A helical surface that mixes charged and nonpolar side chains poses a double problem: a binder must cover the greasy patches without stranding the charges beside them, since a charge stripped of water needs a new partner. The target here, a YlbF family regulator from Gemmatimonadota, presented such a surface to a nanobody. All structures and binding effects described below were predicted by computation, and none was measured.

Target sequence: MIEEKAQELGRLIGQSPEYQTLRRAEKTLQEDAETRGRLEKIDQLAHLIEEQVAARKVPEEATVLAYESAVRDLEVSPQGQAYVVARANYEKLMARVNQEMTAGIDRGSTSSIITLA

Starting nanobody: QVQLVESGGGLVQAGDSLRLSCAASGRSIWFHDMAWFRQAPGKEREFVAAIAGASGITYYADSVRGRFTISKDNAKNTVNLRMNSLKSEDTAIYYCAANRGRFGLNPYDPGVYDYWGQGTQVTVSS

Structure prediction before any mutation:
Amino acid sequence: MIEEKAQELGRLIGQSPEYQTLRRAEKTLQEDAETRGRLEKIDQLAHLIEEQVAARKVPEEATVLAYESAVRDLEVSPQGQAYVVARANYEKLMARVNQEMTAGIDRGSTSSIITLA
Amino acid sequence: QVQLVESGGGLVQAGDSLRLSCAASGRSIWFHDMAWFRQAPGKEREFVAAIAGASGITYYADSVRGRFTISKDNAKNTVNLRMNSLKSEDTAIYYCAANRGRFGLNPYDPGVYDYWGQGTQVTVSS
């Protein structure tokens, strides 16, 4: 019973516009060469900053600014924005699912109708 | 590979505030869900707070709701936990955790997080 309802919920989530849009956005992000390049640049700059911090140095200002700029460039790119929007919408759906499950648990634990009479 | 390093722990008195920071290195956490867990001596690791990677939706354990605030700064590659109105029951090692963007049904479950920090001790005396 509980397992059957959980599978039904999973199917509805998988069919949702939020999930489907997220899957398409993930595929586009992985297949878009410019977006992959932005992600690689961010990772490279983060690594350089980490090396400087690990060596107890103040990270080079130019490297920090390049990192911040690269993150912003990804965030404003069409593919990056599409992914962020799709991910945010899916996260909102899942937050609503969590809220409804919690409410249902609370009702079940406190909604036992006194049915002796 | 993501490395998480917590800082900001220490000894404080009941009623004080404290801010924990978790620095991520090696990779950007732009897409990652981030969380704080804690473990008191003799107890299991318990969920404290989480923040969703894209939406910024936050989740809190009932024991800390209203007192703790989680936030994430993608540009600084950090996640923070501001802890107000600390109680002796908050004494624990606090761990930062992250997942690789796999969005799950249960942010409260430590099993959904792929990366963990070493922890920072918070001790609240009365």
């Amino acid at each position: 019973m509980i397992e059957e309802k959980a599978q039904e919920l999973g199917r509805l989530i998988g069919q949702s516009p939020e999930y489907q849009t997220l899957r398409r956005a993930e595929k586009t992000l992985q297949e878009d060469a410019e977006t992959r390049g932005r992600l690689e640049k961010i990772d490279q700059l983060a690594h350089l900053i980490e090396e400087q911090v690990a060596a107890r140095k103040v990270p080079e200002e130019a490297t920090v600014l390049a990192y911040e700029s690269a993150v912003r460039d990804l965030e404003v790119s069409p593919q990056g924005q599409a992914y962020v929007v799709a991910r945010a919408n899916y996260e909102k759906l899942m937050a609503r699912v969590n809220q409804e499950m919690t409410a249902g648990i609370d009702r079940g634990s406190t909604s036992s109708i006194i049915t002796l009479a | 590979q993501v490395q998480l390093v917590e800082s900001g722990g220490g000894l404080v008195q009941a009623g004080d505030s404290l801010r924990l920071s978790c620095a991520a290195s090696g990779r950007s956490i732009w897409f990652h869900d981030m969380a704080w867990f804690r473990q008191a001596p003799g107890k299991e690791r318990e969920f404290v707070a989480a923040i969703a990677g894209a939406s910024g939706i936050t989740y809190y354990a009932d024991s800390v709701r209203g007192r703790f605030t989680i936030s994430k700064d993608n540009a600084k590659n950090t996640v923070n936990l501001r802890m107000n109105s600390l109680k002796s029951e908050d004494t624990a090692i606090y761990y930062c955790a992250a997942n690789r963007g796999r969005f799950g049904l249960n942010p409260y479950d430590p099993g959904v997080y792929d990366y963990w920090g070493q922890g920072t001790q918070v001790t609240v005396s009365s």

Residues are numbered sequentially along each chain, without an antibody numbering scheme. Mutations were always made in the nanobody, and each variant was compared with the parent sequence, the best design up to that point.

The first variant combined Gly53 to Ala in CDR2 with Phe103 to Met in CDR3. The starting design had no reliable binding mode from which to read their contacts. The variant outperformed it in silico by a wide margin and became the parent sequence. The Ala53 backbone hydrogen-bonded to target Glu91, while Met103 made no lasting contact. Alanine may have steadied the loop by restricting its backbone, but neither mutation was tested alone.

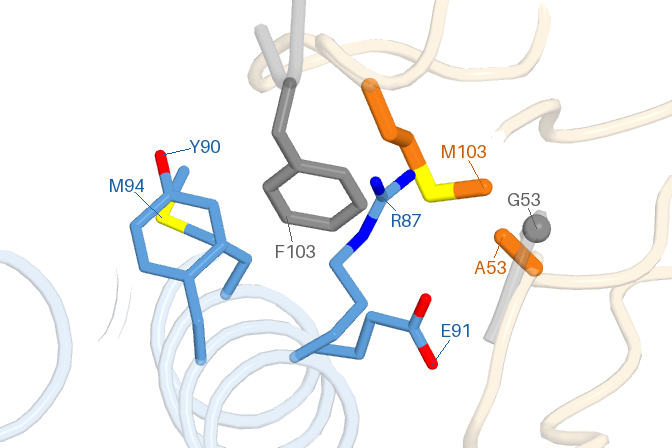
Phe103 to Met and Gly53 to Ala near target Arg87, Tyr90, Glu91 and Met94, with old side chains gray, new ones orange and target residues blue. Here and below, any dashes link polar atoms that lie close in one sampled model; the text counts only contacts that most of the models share.

Ile57 to Tyr replaced a CDR2 side chain that rested against target Lys92 and Ala95. The change was computed to be unfavorable. Tyrosine formed a hydrogen bond to target Gln99 instead, apparently a poor exchange for the nonpolar contact.

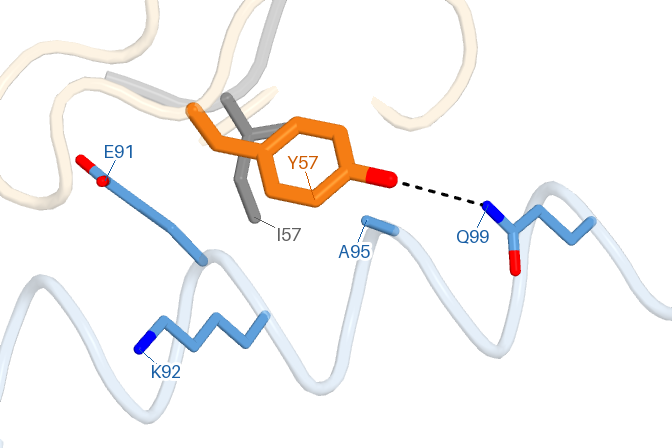
Ile57 to Tyr with target Glu91, Lys92, Ala95 and Gln99.

Ser55, also in CDR2, lay against target Ala88 and Glu91 and hydrogen-bonded to the glutamate through both backbone and side chain. Mutating Ser55 to Pro gave a variant far inferior by the score, with no dependable placement on the target. Proline has neither an amide hydrogen nor a hydroxyl, so it presumably could not satisfy the carboxylate.

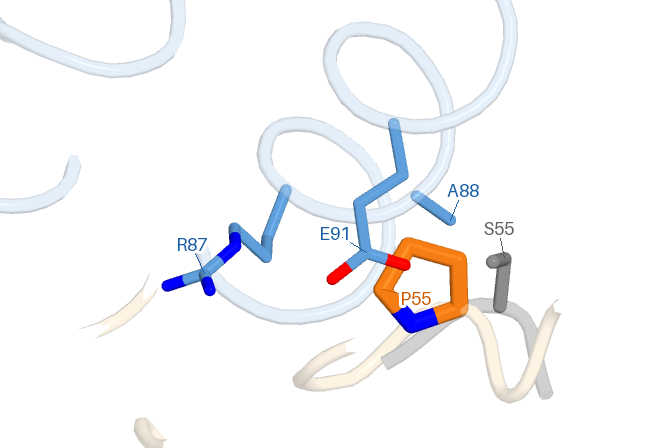
Ser55 to Pro, superimposed on the parent's pose, beside target Arg87, Ala88 and Glu91.

Ser28 to Leu, in CDR1, was paired with Ile57 to Glu. The serine had hydrogen-bonded to target Tyr67, and the isoleucine had touched target Lys92 and Ala95. This variant underperformed badly in silico and yielded no trustworthy complex. Removing a hydroxyl or charging a nonpolar contact could each have been responsible.

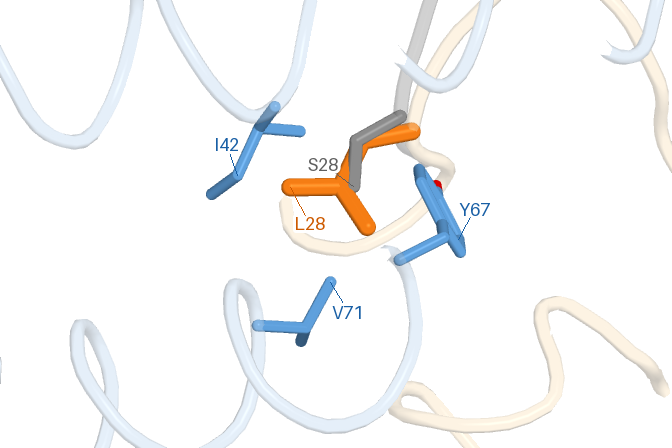
Ser28 to Leu near target Ile42, Tyr67 and Val71.

In CDR3, Arg102 to Tyr altered a residue that only grazed target Arg87. The result was essentially level by the score, and the parent sequence was kept. Tyrosine lay against target Leu22, Arg87 and Tyr90 and hydrogen-bonded to Glu26, while nanobody Ser28 and Asn74 gained backbone hydrogen bonds to target Asp43 and Tyr67, respectively. Why these additions brought no advantage was unclear.

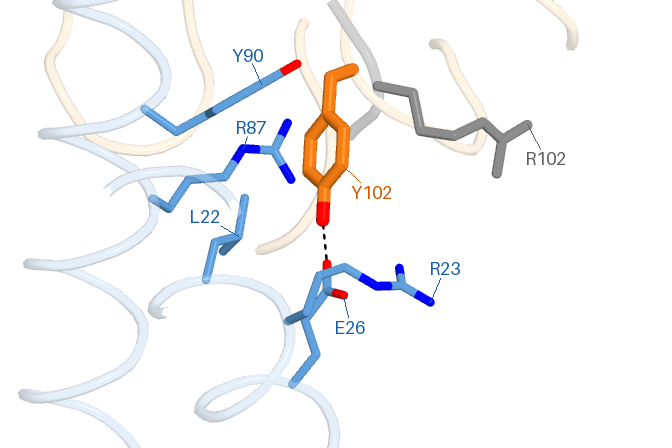
Arg102 to Tyr among target Leu22, Arg23, Glu26, Arg87 and Tyr90.

Trp30 of CDR1 nestled against target Leu74, Glu75, Tyr83 and Val84 and hydrogen-bonded to Glu75. Trp30 to Asn was computed to be unfavorable. Asparagine retained a hydrogen bond to Glu75 but gave up the packing. Nanobody Phe31 also lost target Leu29 and Leu39, and Ser28 now reached target Tyr67 through its backbone instead. The indole's nonpolar surface probably mattered more than its polar group.

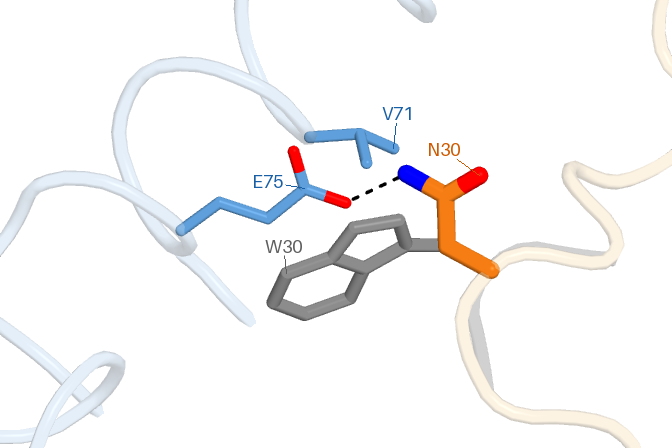
Trp30 to Asn, with the old binder superimposed on the new pose, near target Val71 and Glu75.

Another variant joined Ile57 to Gln with Gly104 to Ile, in CDR3. Ile57 had contacted target Lys92 and Ala95, whereas Gly104 merely brushed target Met94 and Asn98. The pair was inferior by the score. Neither new side chain engaged the target consistently. Loss of the isoleucine's packing would fit the earlier tyrosine result, although replacing glycine might also have strained CDR3.

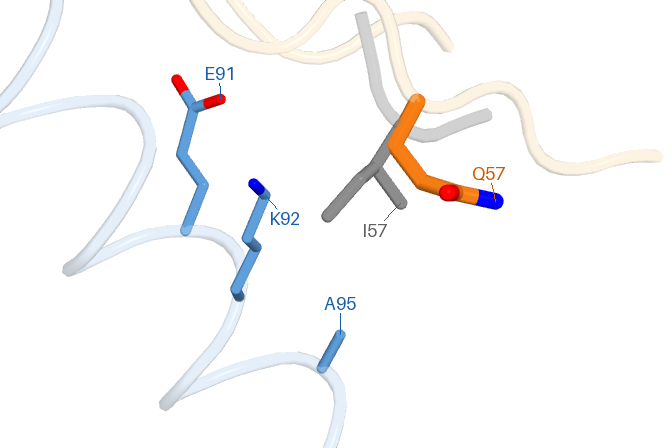
Ile57 to Gln with target Glu91, Lys92 and Ala95.

Arg27 to Lys, Ser55 to Asn and Leu105 to Asp together touched all three CDRs. Arg27 had formed a salt bridge with target Asp43, Ser55 had bonded to target Glu91, and Leu105 had leaned on target Met94 and Val97. The combination was computed to be strongly unfavorable, and no credible binding mode emerged. A disturbed Glu91 contact or a carboxylate facing nonpolar residues was a plausible cause, but the effects could not be separated.

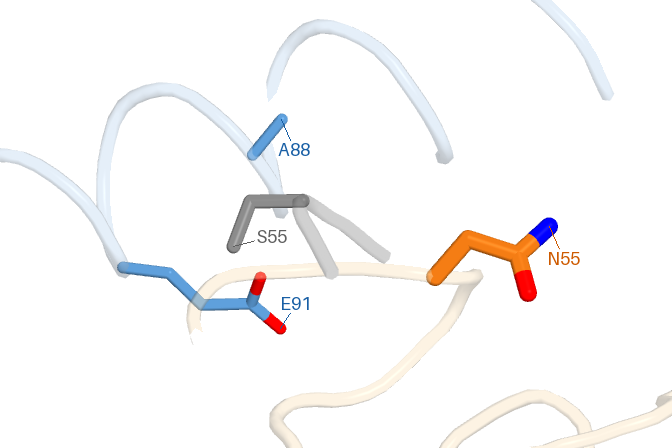
Ser55 to Asn, overlaid on the parent's pose, next to target Ala88 and Glu91.

Trp30 to Arg put a positive charge where the indole had met target Leu74, Glu75, Tyr83 and Val84. It underperformed in silico. Arginine formed a salt bridge with Glu75 but left the other residues. Nanobody Phe31 gained target Val84 while losing Leu29 and Leu39, and Ser28 lost its bond to target Tyr67. Charge pairing seemingly could not replace the ring's packing.

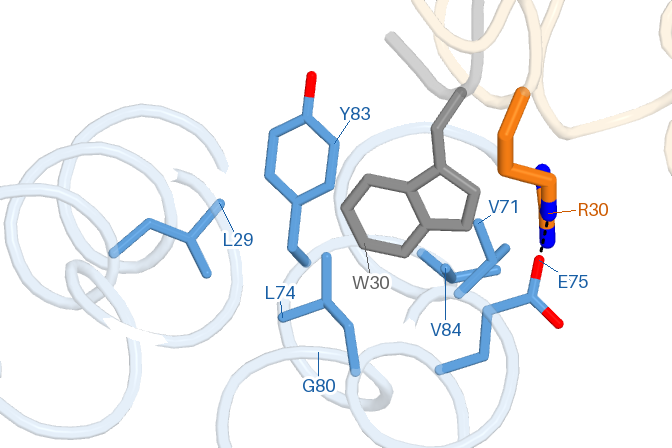
Trp30 to Arg amid target Leu29, Val71, Leu74, Glu75, Tyr83 and Val84.

Ser55 to Trp exchanged the small residue beside target Ala88 and Glu91 for the largest one. The variant proved greatly inferior by the score and could not be placed with confidence. As with proline, the hydroxyl was gone, and the added bulk probably crowded the helix.

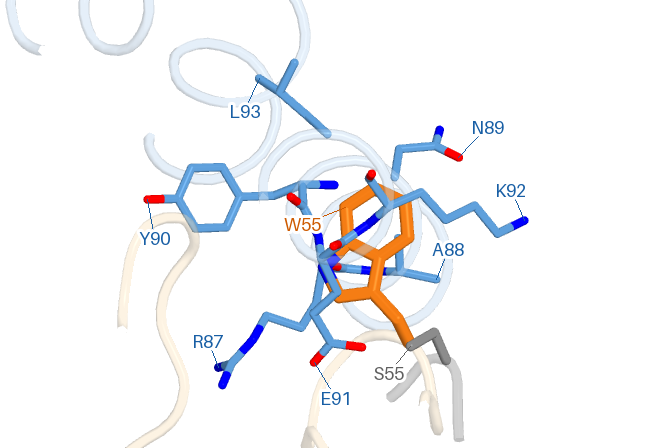
Ser55 to Trp, laid over the parent's pose, along target Arg87 to Leu93.

Trp30 to Met was then combined with Ala54 to Trp. Trp30 had covered the patch around target Tyr83, and Ala54 of CDR2 had fitted against target Val84, Arg87 and Ala88, its backbone bonded to Glu91. In silico, the variant underperformed severely, leaving its orientation unresolved. Tryptophan may have been too large for so close an approach, though the methionine could have contributed.

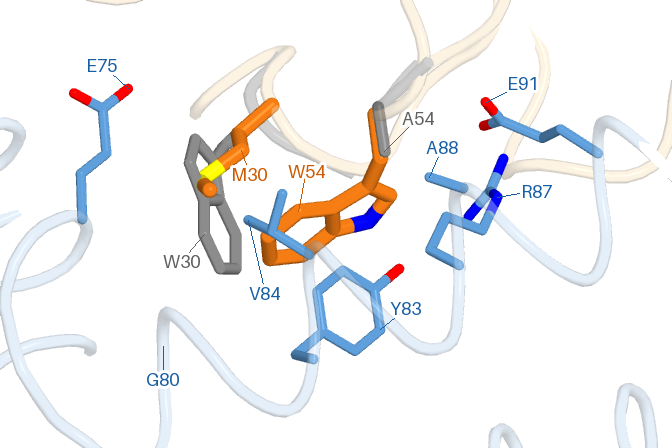
Trp30 to Met and Ala54 to Trp, superimposed on the parent's pose, near target Glu75, Tyr83, Val84, Arg87, Ala88 and Glu91.

Leu105 to Ser removed the side chain that touched target Met94 and Val97. The change was computed to be roughly neutral and was not carried forward. Serine made only a glancing contact with target Asn98, suggesting that the leucine's packing contributed little overall.

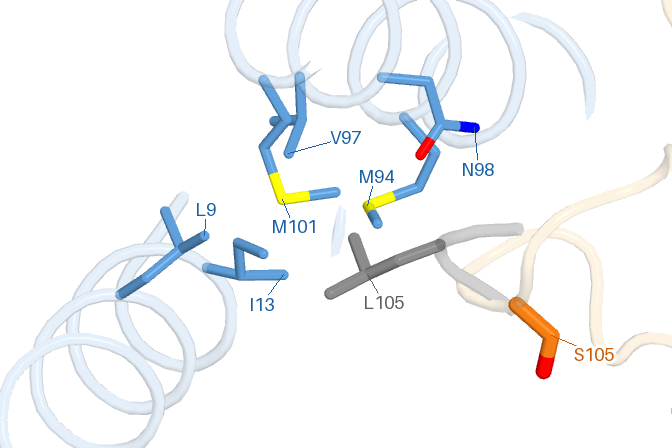
Leu105 to Ser near target Met94, Val97, Asn98 and Met101.

Trp30 to Thr placed a short, branched side chain at the patch formed by target Leu74, Glu75, Tyr83 and Val84. It was inferior by the score. Threonine touched only Glu75, and nanobody Ser28, Phe31 and Lys76 lost contacts with target Tyr67, Leu39 and Glu68, respectively. Underfilling this site appeared to unsettle the surrounding interface.

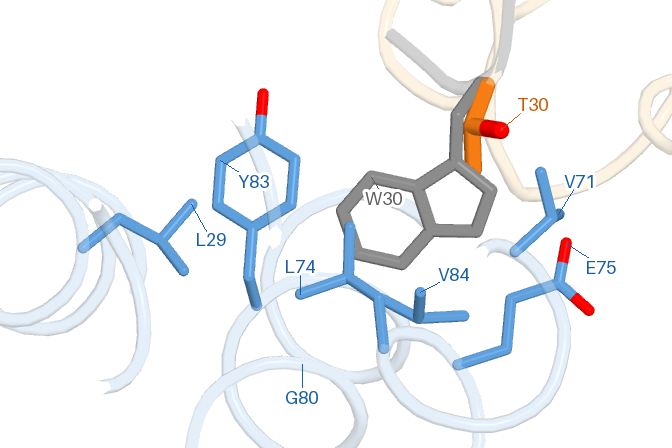
Trp30 to Thr facing target Leu74, Glu75, Tyr83 and Val84.

Trp30 to Phe offered the same patch a smaller ring, without the nitrogen that had bonded to target Glu75. This variant outperformed the parent sequence in silico and replaced it. Phenylalanine kept the packing against target Leu74, Glu75, Tyr83 and Val84, with no hydrogen bond. Together with the other mutations here, this suggested that aromatic packing was what counted. The advantage over tryptophan may have reflected an easier fit, though the contacts did not establish that.

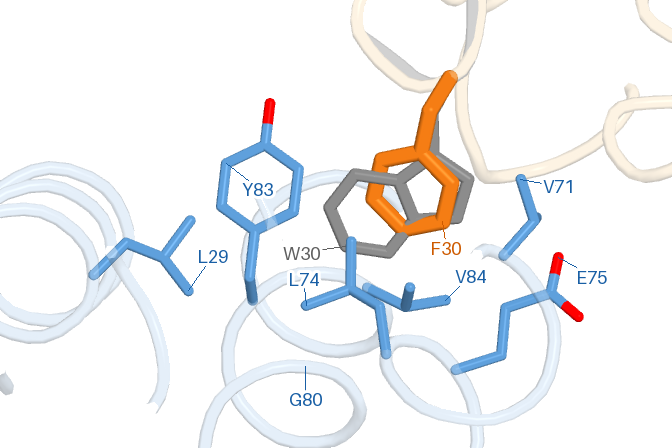
Trp30 to Phe facing target Leu74, Glu75, Tyr83 and Val84.

Arg27 to Lys was next accompanied by Asn99 to Val and Tyr108 to Asp, both in CDR3. Arg27 had paired with target Asp43, while the other two had no persistent target contact. The variant was superior by the score and became the parent sequence. Lysine preserved the salt bridge, and Val99 and Asp108 likewise stayed clear of the target. Nanobody Leu105 gained contact with target Asn98, and Ser28 ceased to press against target Tyr67. No single mutation could be credited, but lysine was evidently tolerated, making it an unlikely cause of the earlier triple variant's decline.

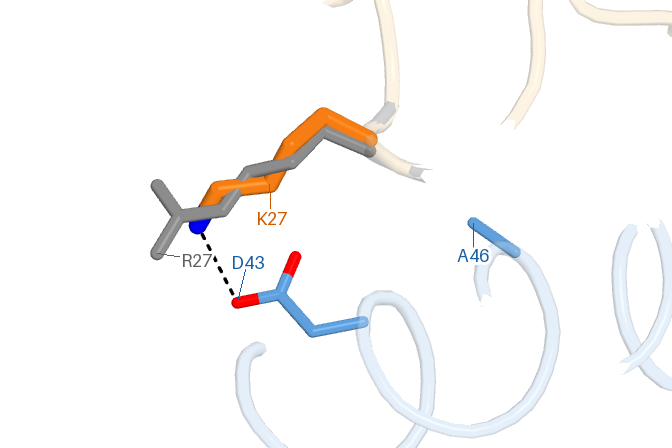
Arg27 to Lys beside target Asp43 and Ala46.

Gly26 to His added a side chain to a CDR1 residue whose backbone hydrogen-bonded to that of target Ala46. It was computed to be unfavorable. Histidine contacted target His47 and Glu50 and hydrogen-bonded to the latter, but the backbone bond disappeared. That close approach may have depended on glycine's flexibility and small size.

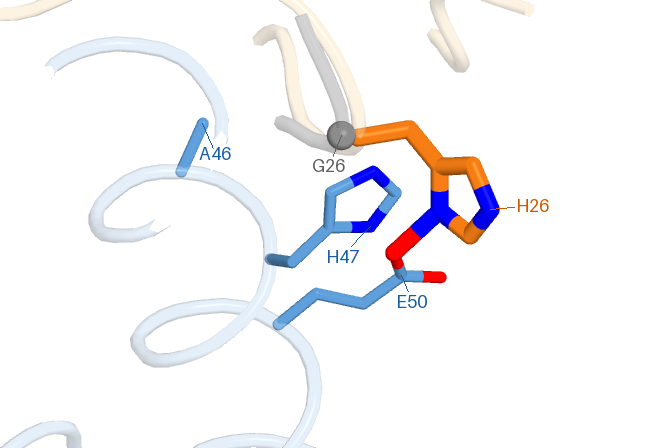
Gly26 to His with target Ala46, His47 and Glu50.

The best design therefore carried Arg27 to Lys, Trp30 to Phe, Gly53 to Ala, Asn99 to Val, Phe103 to Met and Tyr108 to Asp. It was far superior to the start by the score, and its interface was predicted with confidence.

Final nanobody: QVQLVESGGGLVQAGDSLRLSCAASGKSIFFHDMAWFRQAPGKEREFVAAIAAASGITYYADSVRGRFTISKDNAKNTVNLRMNSLKSEDTAIYYCAAVRGRMGLNPDDPGVYDYWGQGTQVTVSS

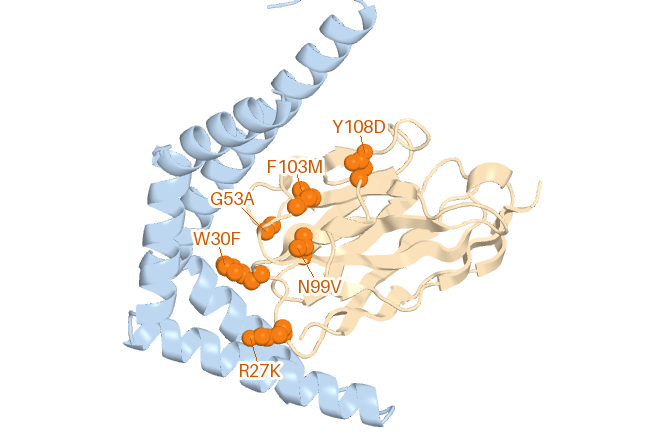
The final complex, with the target pale blue, the nanobody pale orange and side chains that differ from the start shown as orange spheres.

The predictions favored an interface carried mainly by CDR1 and CDR2. In CDR1, they favored an aromatic ring at position 30, preferably phenylalanine, against target Leu74, Glu75, Tyr83 and Val84, with nanobody Phe31 covering target Leu29, Leu39 and Tyr83. Around these rings, the best model retained Gly26 at target Ala46, a positive side chain at position 27 for target Asp43, and Ser28 for target Tyr67. Salt bridges from nanobody Asp33 and Lys76 to target Arg87 and Glu68 were also modelled, though never tested by mutation.

In CDR2, the predictions favored small residues, Ala53, Ala54 and Ser55, whose backbones and serine hydroxyl could hydrogen-bond to target Glu91, followed by nonpolar Ile57 against target Lys92. CDR3 positions 102 and 105 appeared more permissive. The changes to avoid, by these predictions, were proline or bulk at position 55, polar replacements for the ring at position 30, and new side-chain hydrogen bonds gained at the expense of existing packing or backbone contacts.